Q: What is the target?

A: A gamma-glutamylcyclotransferase family protein from Chromatiales, possibly just one domain of it. All structures and effects here are computed, and none comes from a binding measurement.

Q: I have its sequence and that of a 67-residue minibinder.

Target: MPLKQRVFVYGTLRAGGSNHRLLTAGRCLGTHWTEPRYTMLDCGAYPGVVMGGTHAIHGEVYQVTPRIMAQLDRLEDYPRSYDRSLLETPWGGAWIYIFRPGAMCLPTIPGGDWMRRR

Starting binder: MSKAEVRGLTVPELARRLRRLFARLYRKYEREVRERYPGEDDPVVIEAVTIKMVLKEFRLIKRRLLQ

Here is the predicted structure of the unmutated complex.
Amino acid sequence: MPLKQRVFVYGTLRAGGSNHRLLTAGRCLGTHWTEPRYTMLDCGAYPGVVMGGTHAIHGEVYQVTPRIMAQLDRLEDYPRSYDRSLLETPWGGAWIYIFRPGAMCLPTIPGGDWMRRR
Amino acid sequence: MSKAEVRGLTVPELARRLRRLFARLYRKYEREVRERYPGEDDPVVIEAVTIKMVLKEFRLIKRRLLQ
Repeated sequence: MPLKQRVFVYGTLRAGGSNHRLLTAGRCLGTHWTEPRYTMLDCGAYPGVVMGGTHAIHGEVYQVTPRIMAQLDRLEDYPRSYDRSLLETPWGGAWIYIFRPGAMCLPTIPGGDWMRRR
Repeated sequence: MSKAEVRGLTVPELARRLRRLFARLYRKYEREVRERYPGEDDPVVIEAVTIKMVLKEFRLIKRRLLQ
């Protein structure tokens, strides 16, 4: 397994989010808007991003240890509740957690920015 | 809850039933999370993933009520 990985976070793990504490030992590389090929869904207390659609997603990229990555996988209940996909960022490839909505019909957040959804 | 179970309830009665449902679901999913991830000892992680599971099931229950 790689010693360090990059992760793109777009929800409760972002700076100011309720779960950001899990990333305090990681290294923030910066903010990023993805290409507009996703859909951000409103899951109530947290967002979910799915592949497909026209949303650019606003998030933050962190370099993380394997320990932090394992905690993120547990937080997202990977691979059950969220899967992961690679996306390109200015710092190289980073993991993005891809929500598995099943048959649920959830509201969208067309702006693609969880922190400014209100 | 079914549509029949909701009919005839006042708002305070519905609220009490929803609180009990949430508490039951939370205990169920917290147990499942601890069984699935026995090495995870950070209570913030356990609570966060438990709440995600509860809210997903709660939304499925709401969908059934609207059918």

Where is the site?

A: It spans helices and loops. The binder's fourth helix lies against target R21, L22, Y46, L75 and E76, while its third helix and the following loop reach target R74, D77 and R80. Every edit is to the binder, which starts as the running best.

Q: Should P12E+V44E+E57H bind worse than the running best?

A: No, it is predicted to bind better and becomes the running best. Binder V44 only packs against target R21, whereas E44 adds a salt bridge. That may explain the gain, since the other two positions make no steady contact.

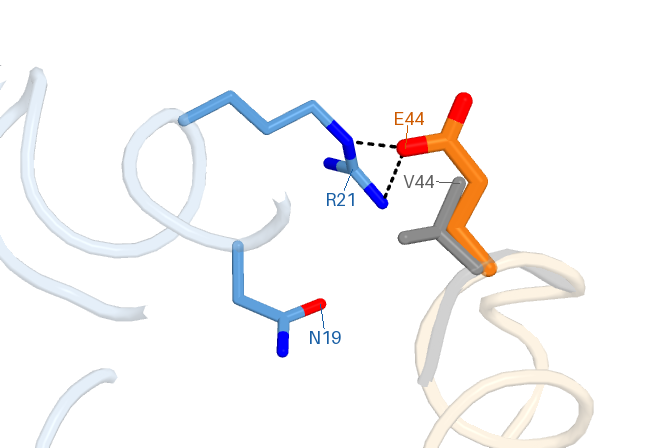
V44E near target N19 and R21, with the old side chain gray, the new one orange and target residues blue. Each close-up shows one of several predicted models, with close polar atoms joined by dashes; a bond that most other predictions lack is treated as absent in the text.

Q: Where does E40D+R63K land relative to the running best?

A: Far below it in the predictions, with no reliable pose. Binder E40, in the loop, hydrogen-bonds to target Q71 and pairs with R74, while R63 bonds to the target's A103 backbone. Shorter side chains may not reach these partners.

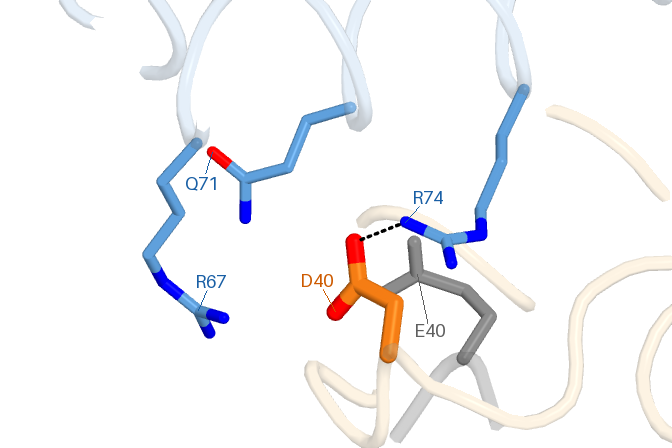
E40D with target R67, Q71 and R74.

Q: How does E40M+E44Q+A48G affect the favourability of binding?

A: Predicted favourability drops sharply, and the placement is uncertain. The mutant removes the charges that pair with target R74 and R21, and glycine may also destabilise the fourth helix.

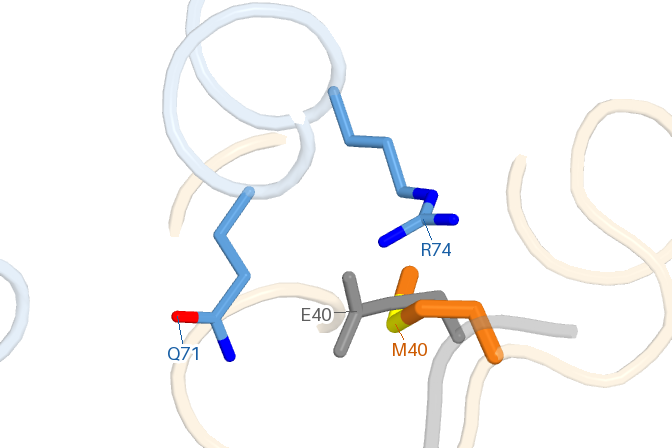
E40M with target Q71 and R74.

Q: Will the target be bound less tightly after E35R+E44V+M53R?

A: Yes, less tightly by prediction, with no dependable pose. Valine cannot keep the salt bridge to target R21. Binder E35 has no steady contact and M53 only grazes target D77, but their effects cannot be separated out.

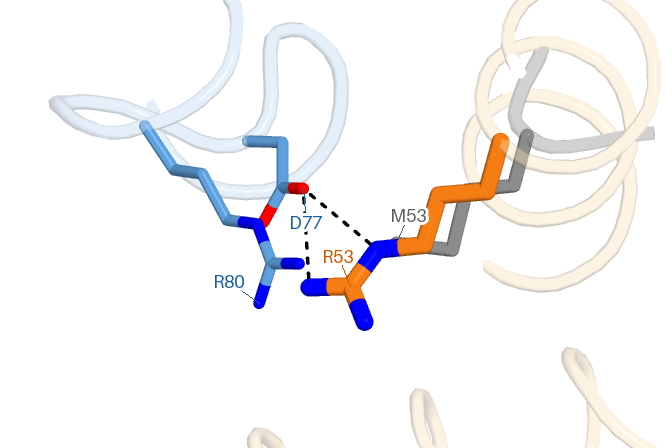
M53R with target D77 and R80.

Q: Good or bad for binding: E40W+L55V?

A: Predicted to be very bad, with no convincing pose. Tryptophan cannot supply the charge that binder E40 offers target R74. L55 only brushes target A45 and Y46, though valine may suit its helix less well.

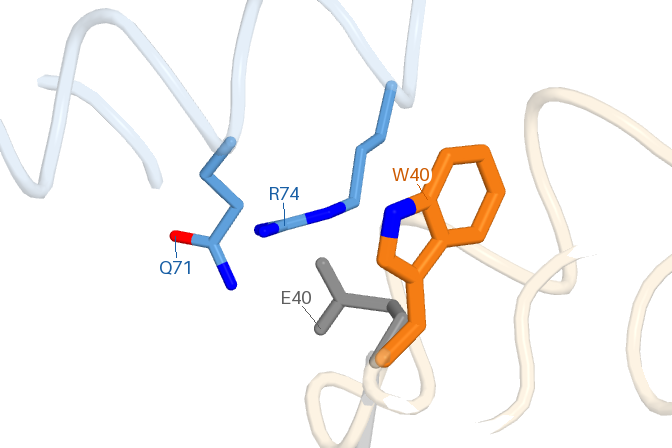
E40W, laid onto the earlier design's pose, with target Q71 and R74.

Q: Is the R59E mutant a tighter or looser binder?

A: Tighter in the model, so it becomes the running best. In the fourth helix, R59 bonds to the target's C43 backbone and packs on M104 and L106; E59 merely rests against C43. Those losses don't explain a gain, but new packing by binder V49 and K52 against target L75 may contribute.

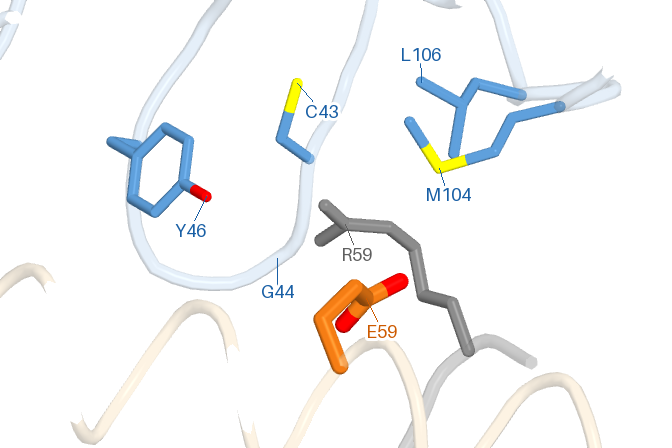
R59E with target C43, M104 and L106.

Q: Should E59F+R63Y bind worse than the running best?

A: No, it is expected to bind far better, and both edits carry forward. F59 extends the contact from target C43 to G44 and L106. Y63 keeps R63's packing on target L106, adds M104 and hydrogen-bonds to the C105 backbone. Aromatic rings seem to suit these largely nonpolar loops.

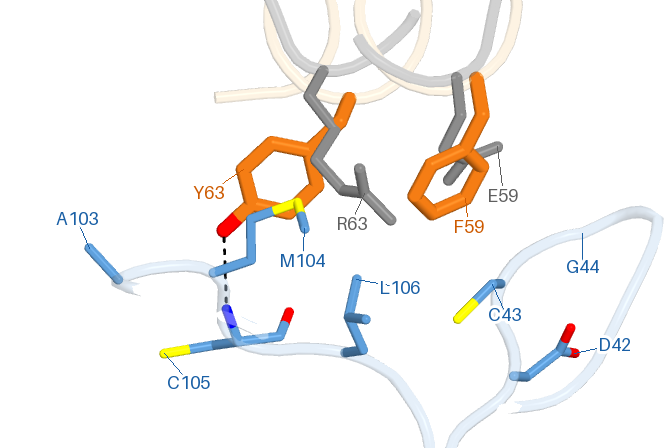
E59F+R63Y with target C43, G44, M104, C105 and L106.

Q: Where does E40D+V45L+K56M land?

A: Far below the running best, as modelled. D40 keeps the salt bridge to target R74 but loses Q71. L45 spreads from target Q71 onto R74 and L75, and M56 trades a hydrogen bond to target S81 for packing on C43, Y46 and F99. The extra packing apparently cannot offset what is lost.

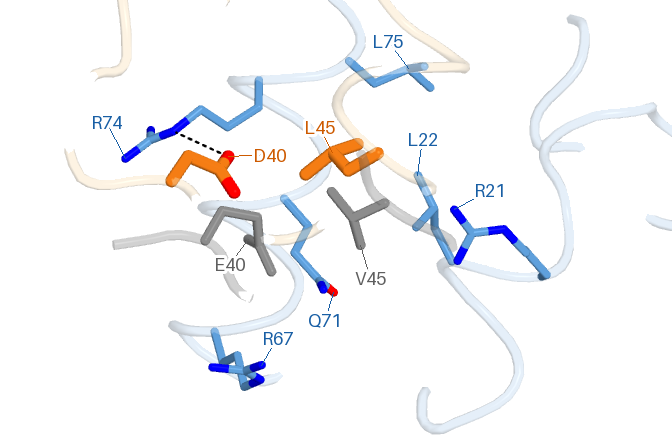
E40D+V45L with target Q71, R74 and L75.

Q: What does M53R alone do to the favourability of binding?

A: It falls steeply in the prediction. Binder M53 has no steady contact here, while R53 pairs with target D77 but sits near the like-charged R80. Binder R36 also loses its own bridge to D77, so the new arginine may simply displace an existing partner.

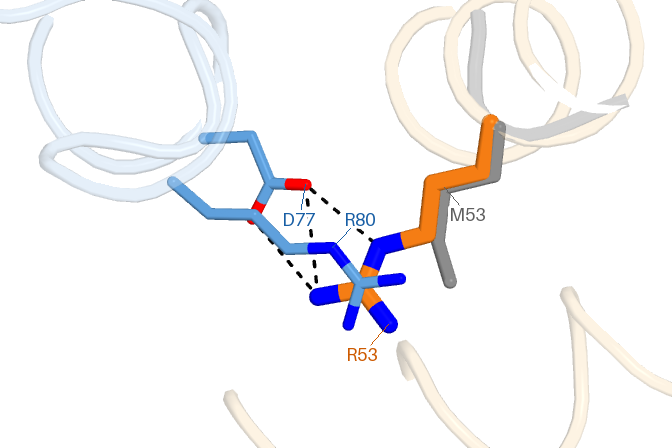
M53R with target D77 and R80, the old binder laid onto the new pose.

Q: Will the target be held less tightly after K52G+K56N?

A: Yes, much less tightly by prediction, and the pose is unresolved. Binder K52 lays its chain on target Y46 and L75 and pairs with E76, which glycine cannot do. Asparagine may also be too short to replace K56's bond to target S81.

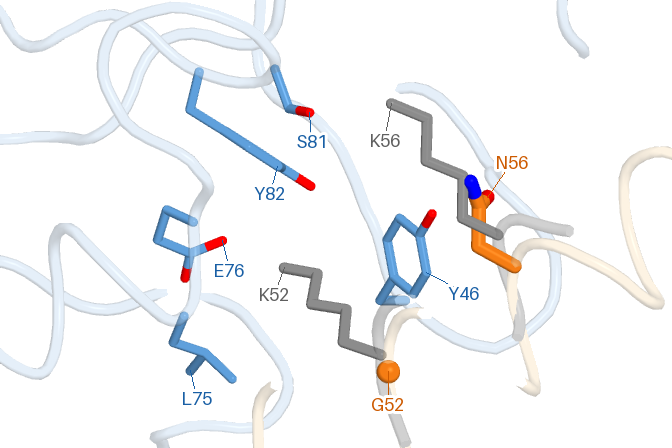
K52G+K56N, laid onto the earlier design's pose, with target Y46, L75, E76 and S81.

Q: Is E44D+A48G+L60I good or bad for binding?

A: Bad, according to the model. D44 still pairs with target R21, but G48 gives up alanine's packing on target L22, and I60 loses leucine's contact with target M104. Binder E40 also lets go of target Q71. These small losses may add up.

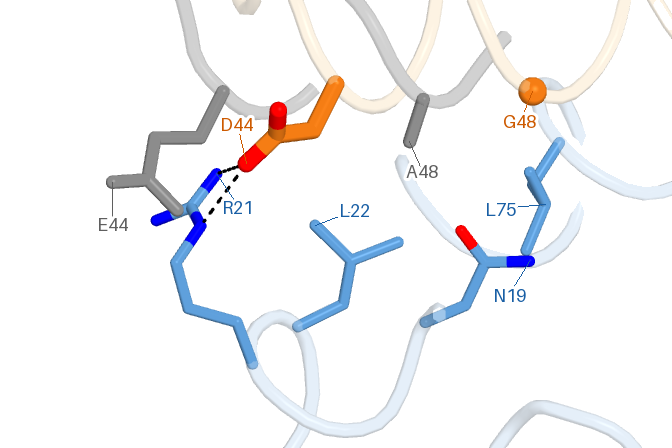
E44D+A48G with target R21, L22 and L75.

Q: Does R36V+Y63F make a tighter or looser binder?

A: A far looser one is predicted, with no trustworthy pose. Valine in the third helix cannot bridge to target D77, and phenylalanine lacks the hydroxyl that presumably bonds to the target's C105 backbone. Either loss could be responsible.

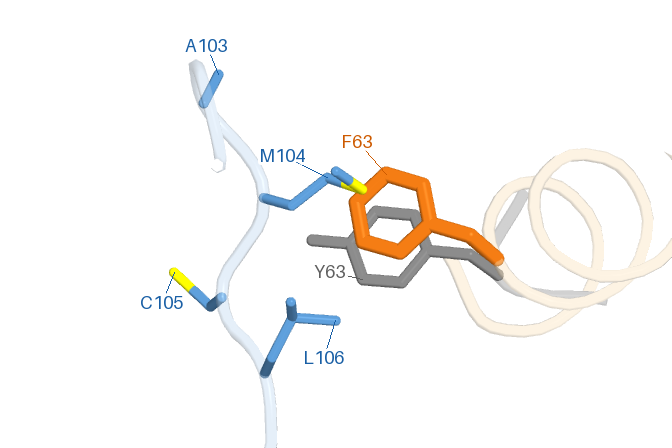
Y63F with target M104, C105 and L106.

Q: Would V45F+E47Q+L60Q bind worse than the running best?

A: Yes, far worse in the prediction. Q47 loses E47's salt bridge to target R21, and Q60 leaves target M104. F45 adds target L22 and R74 to its Q71 contact, but binder A48 and V49 lose those same partners, which suggests crowding.

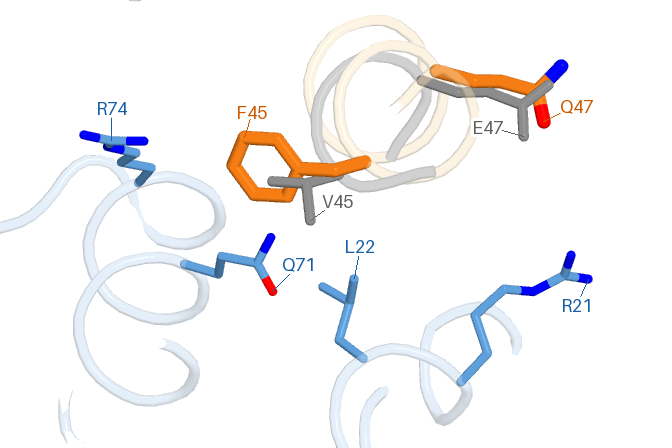
V45F+E47Q with target R21, L22, Q71 and R74.

Q: Where does L55I+K56E stand against the running best?

A: Far below it by prediction, with no settled pose. Binder L55 packs on target A45, and K56 bonds to target S81. Isoleucine changes the shape of the first contact, while glutamate reverses the charge at the second, perhaps unfavourably so near target E76.

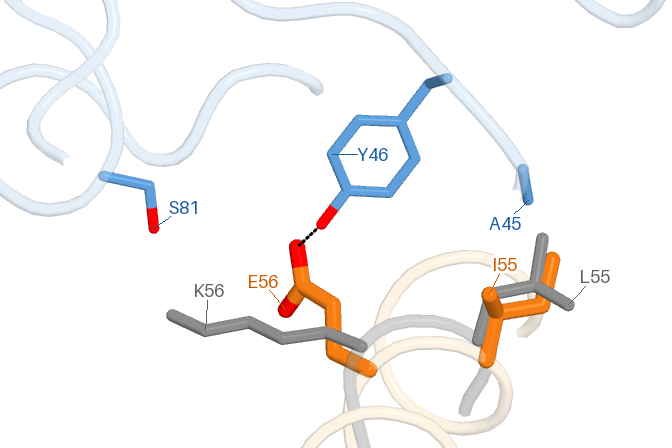
L55I+K56E with target A45, Y46 and S81.

Q: How is the favourability of binding affected by Y37R+E47D+A48D?

A: The computed drop is large, and the pose is in doubt. Arginine replaces a loop tyrosine that packs on target R74, inviting repulsion. Aspartate shortens the acid reaching target R21 and puts a charge where A48 meets the target's nonpolar L22.

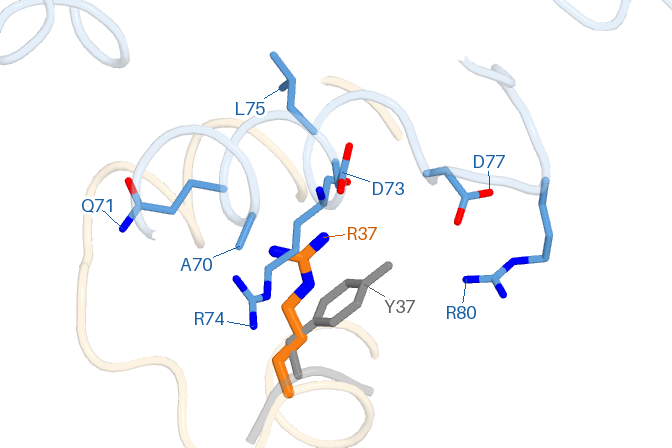
Y37R, laid onto the earlier design's pose, with target R74, D77 and R80.

Q: Is the target bound less tightly after E35R+K62R+Y63R?

A: Yes, far less tightly in the model. Binder positions 35 and 62 make no steady contact before or after. R63 keeps target M104 but loses L106 and the C105 hydrogen bond, so removing the tyrosine is the likeliest cause.

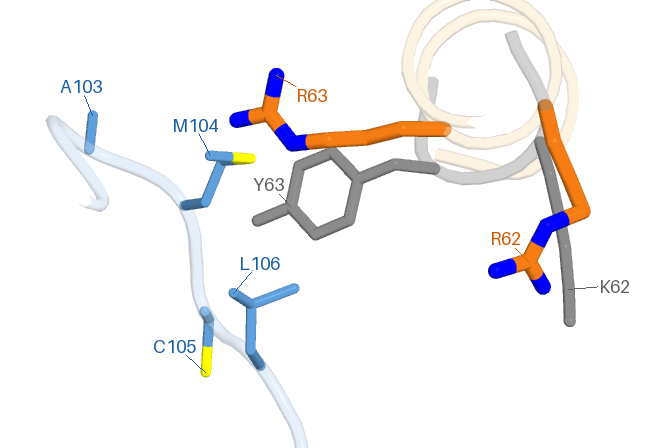
K62R+Y63R with target M104, C105 and L106.

Q: Good or bad for binding: L18N+I51T?

A: Predicted to be good, and it becomes the running best. Neither binder position, 18 in a loop or 51 in the fourth helix, steadily touches the target before or after, so any effect is probably indirect. In the second helix, binder V11 and E12 now pack on target G44 and A45.

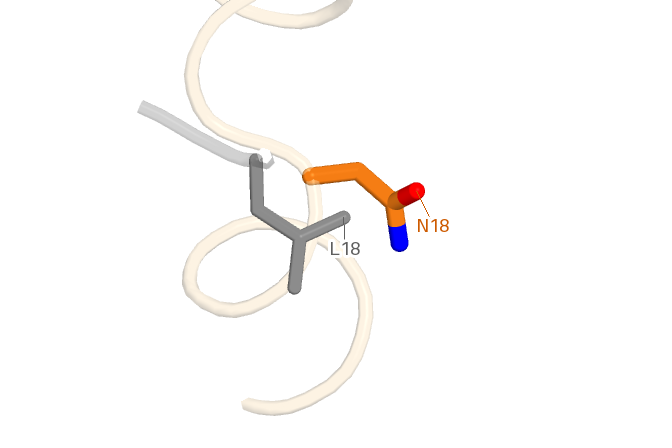
L18N, with no target residue close enough to be drawn.

Q: Is V11A+E12W+L60M tighter or looser than the running best?

A: Looser, as computed. A11 loses valine's contact with target G44, and W12 only skims target A45. M60 packs on target M104 more than leucine does, but that apparently does not compensate.

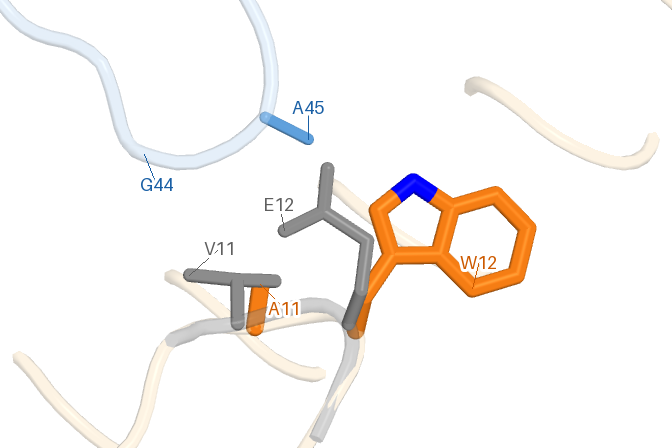
V11A+E12W with target G44 and A45.

Q: Which design is best overall?

A: The one carrying P12E+L18N+V44E+I51T+E57H+R59F+R63Y. It is predicted to bind far better than the start, with a confidently modelled interface.

Final binder: MSKAEVRGLTVEELARRNRRLFARLYRKYEREVRERYPGEDDPEVIEAVTTKMVLKHFFLIKYRLLQ

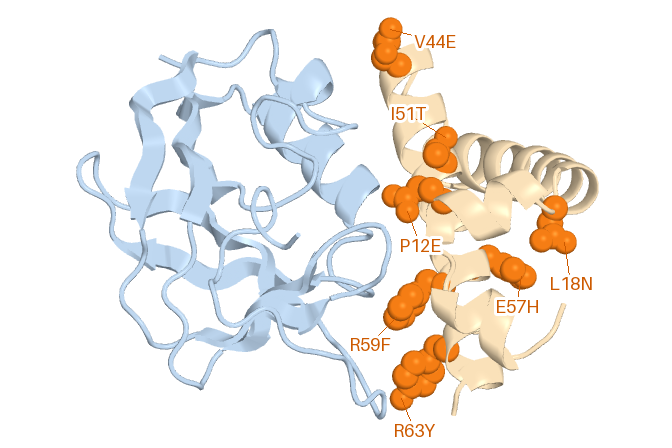
The final complex, target pale blue and binder pale orange, with side chains that differ from the start as orange spheres.

Q: What does this target want from a binder?

A: The predictions favor acids facing its arginines: binder E40 at target R74 and Q71, E44 at R21, and D41 at R67. They favor binder R36 opposite target D77, K52 across target Y46, L75 and E76, and K56 at target S81.

For packing, they favor aromatic F59 and Y63 on the target loops around C43 and L106, and Y37 against target R74. Compact nonpolar V45, A48 and V49 suit target Q71, L22 and L75, while binder V11, E12 and L55 cover target G44 and A45.

The predictions disfavor arginine at binder position 53, the one loss traced to a single edit. Less certainly, because other edits came along, they disfavor replacing binder E40, K52, K56 or Y63, enlarging V45, and putting glycine or aspartate at 48.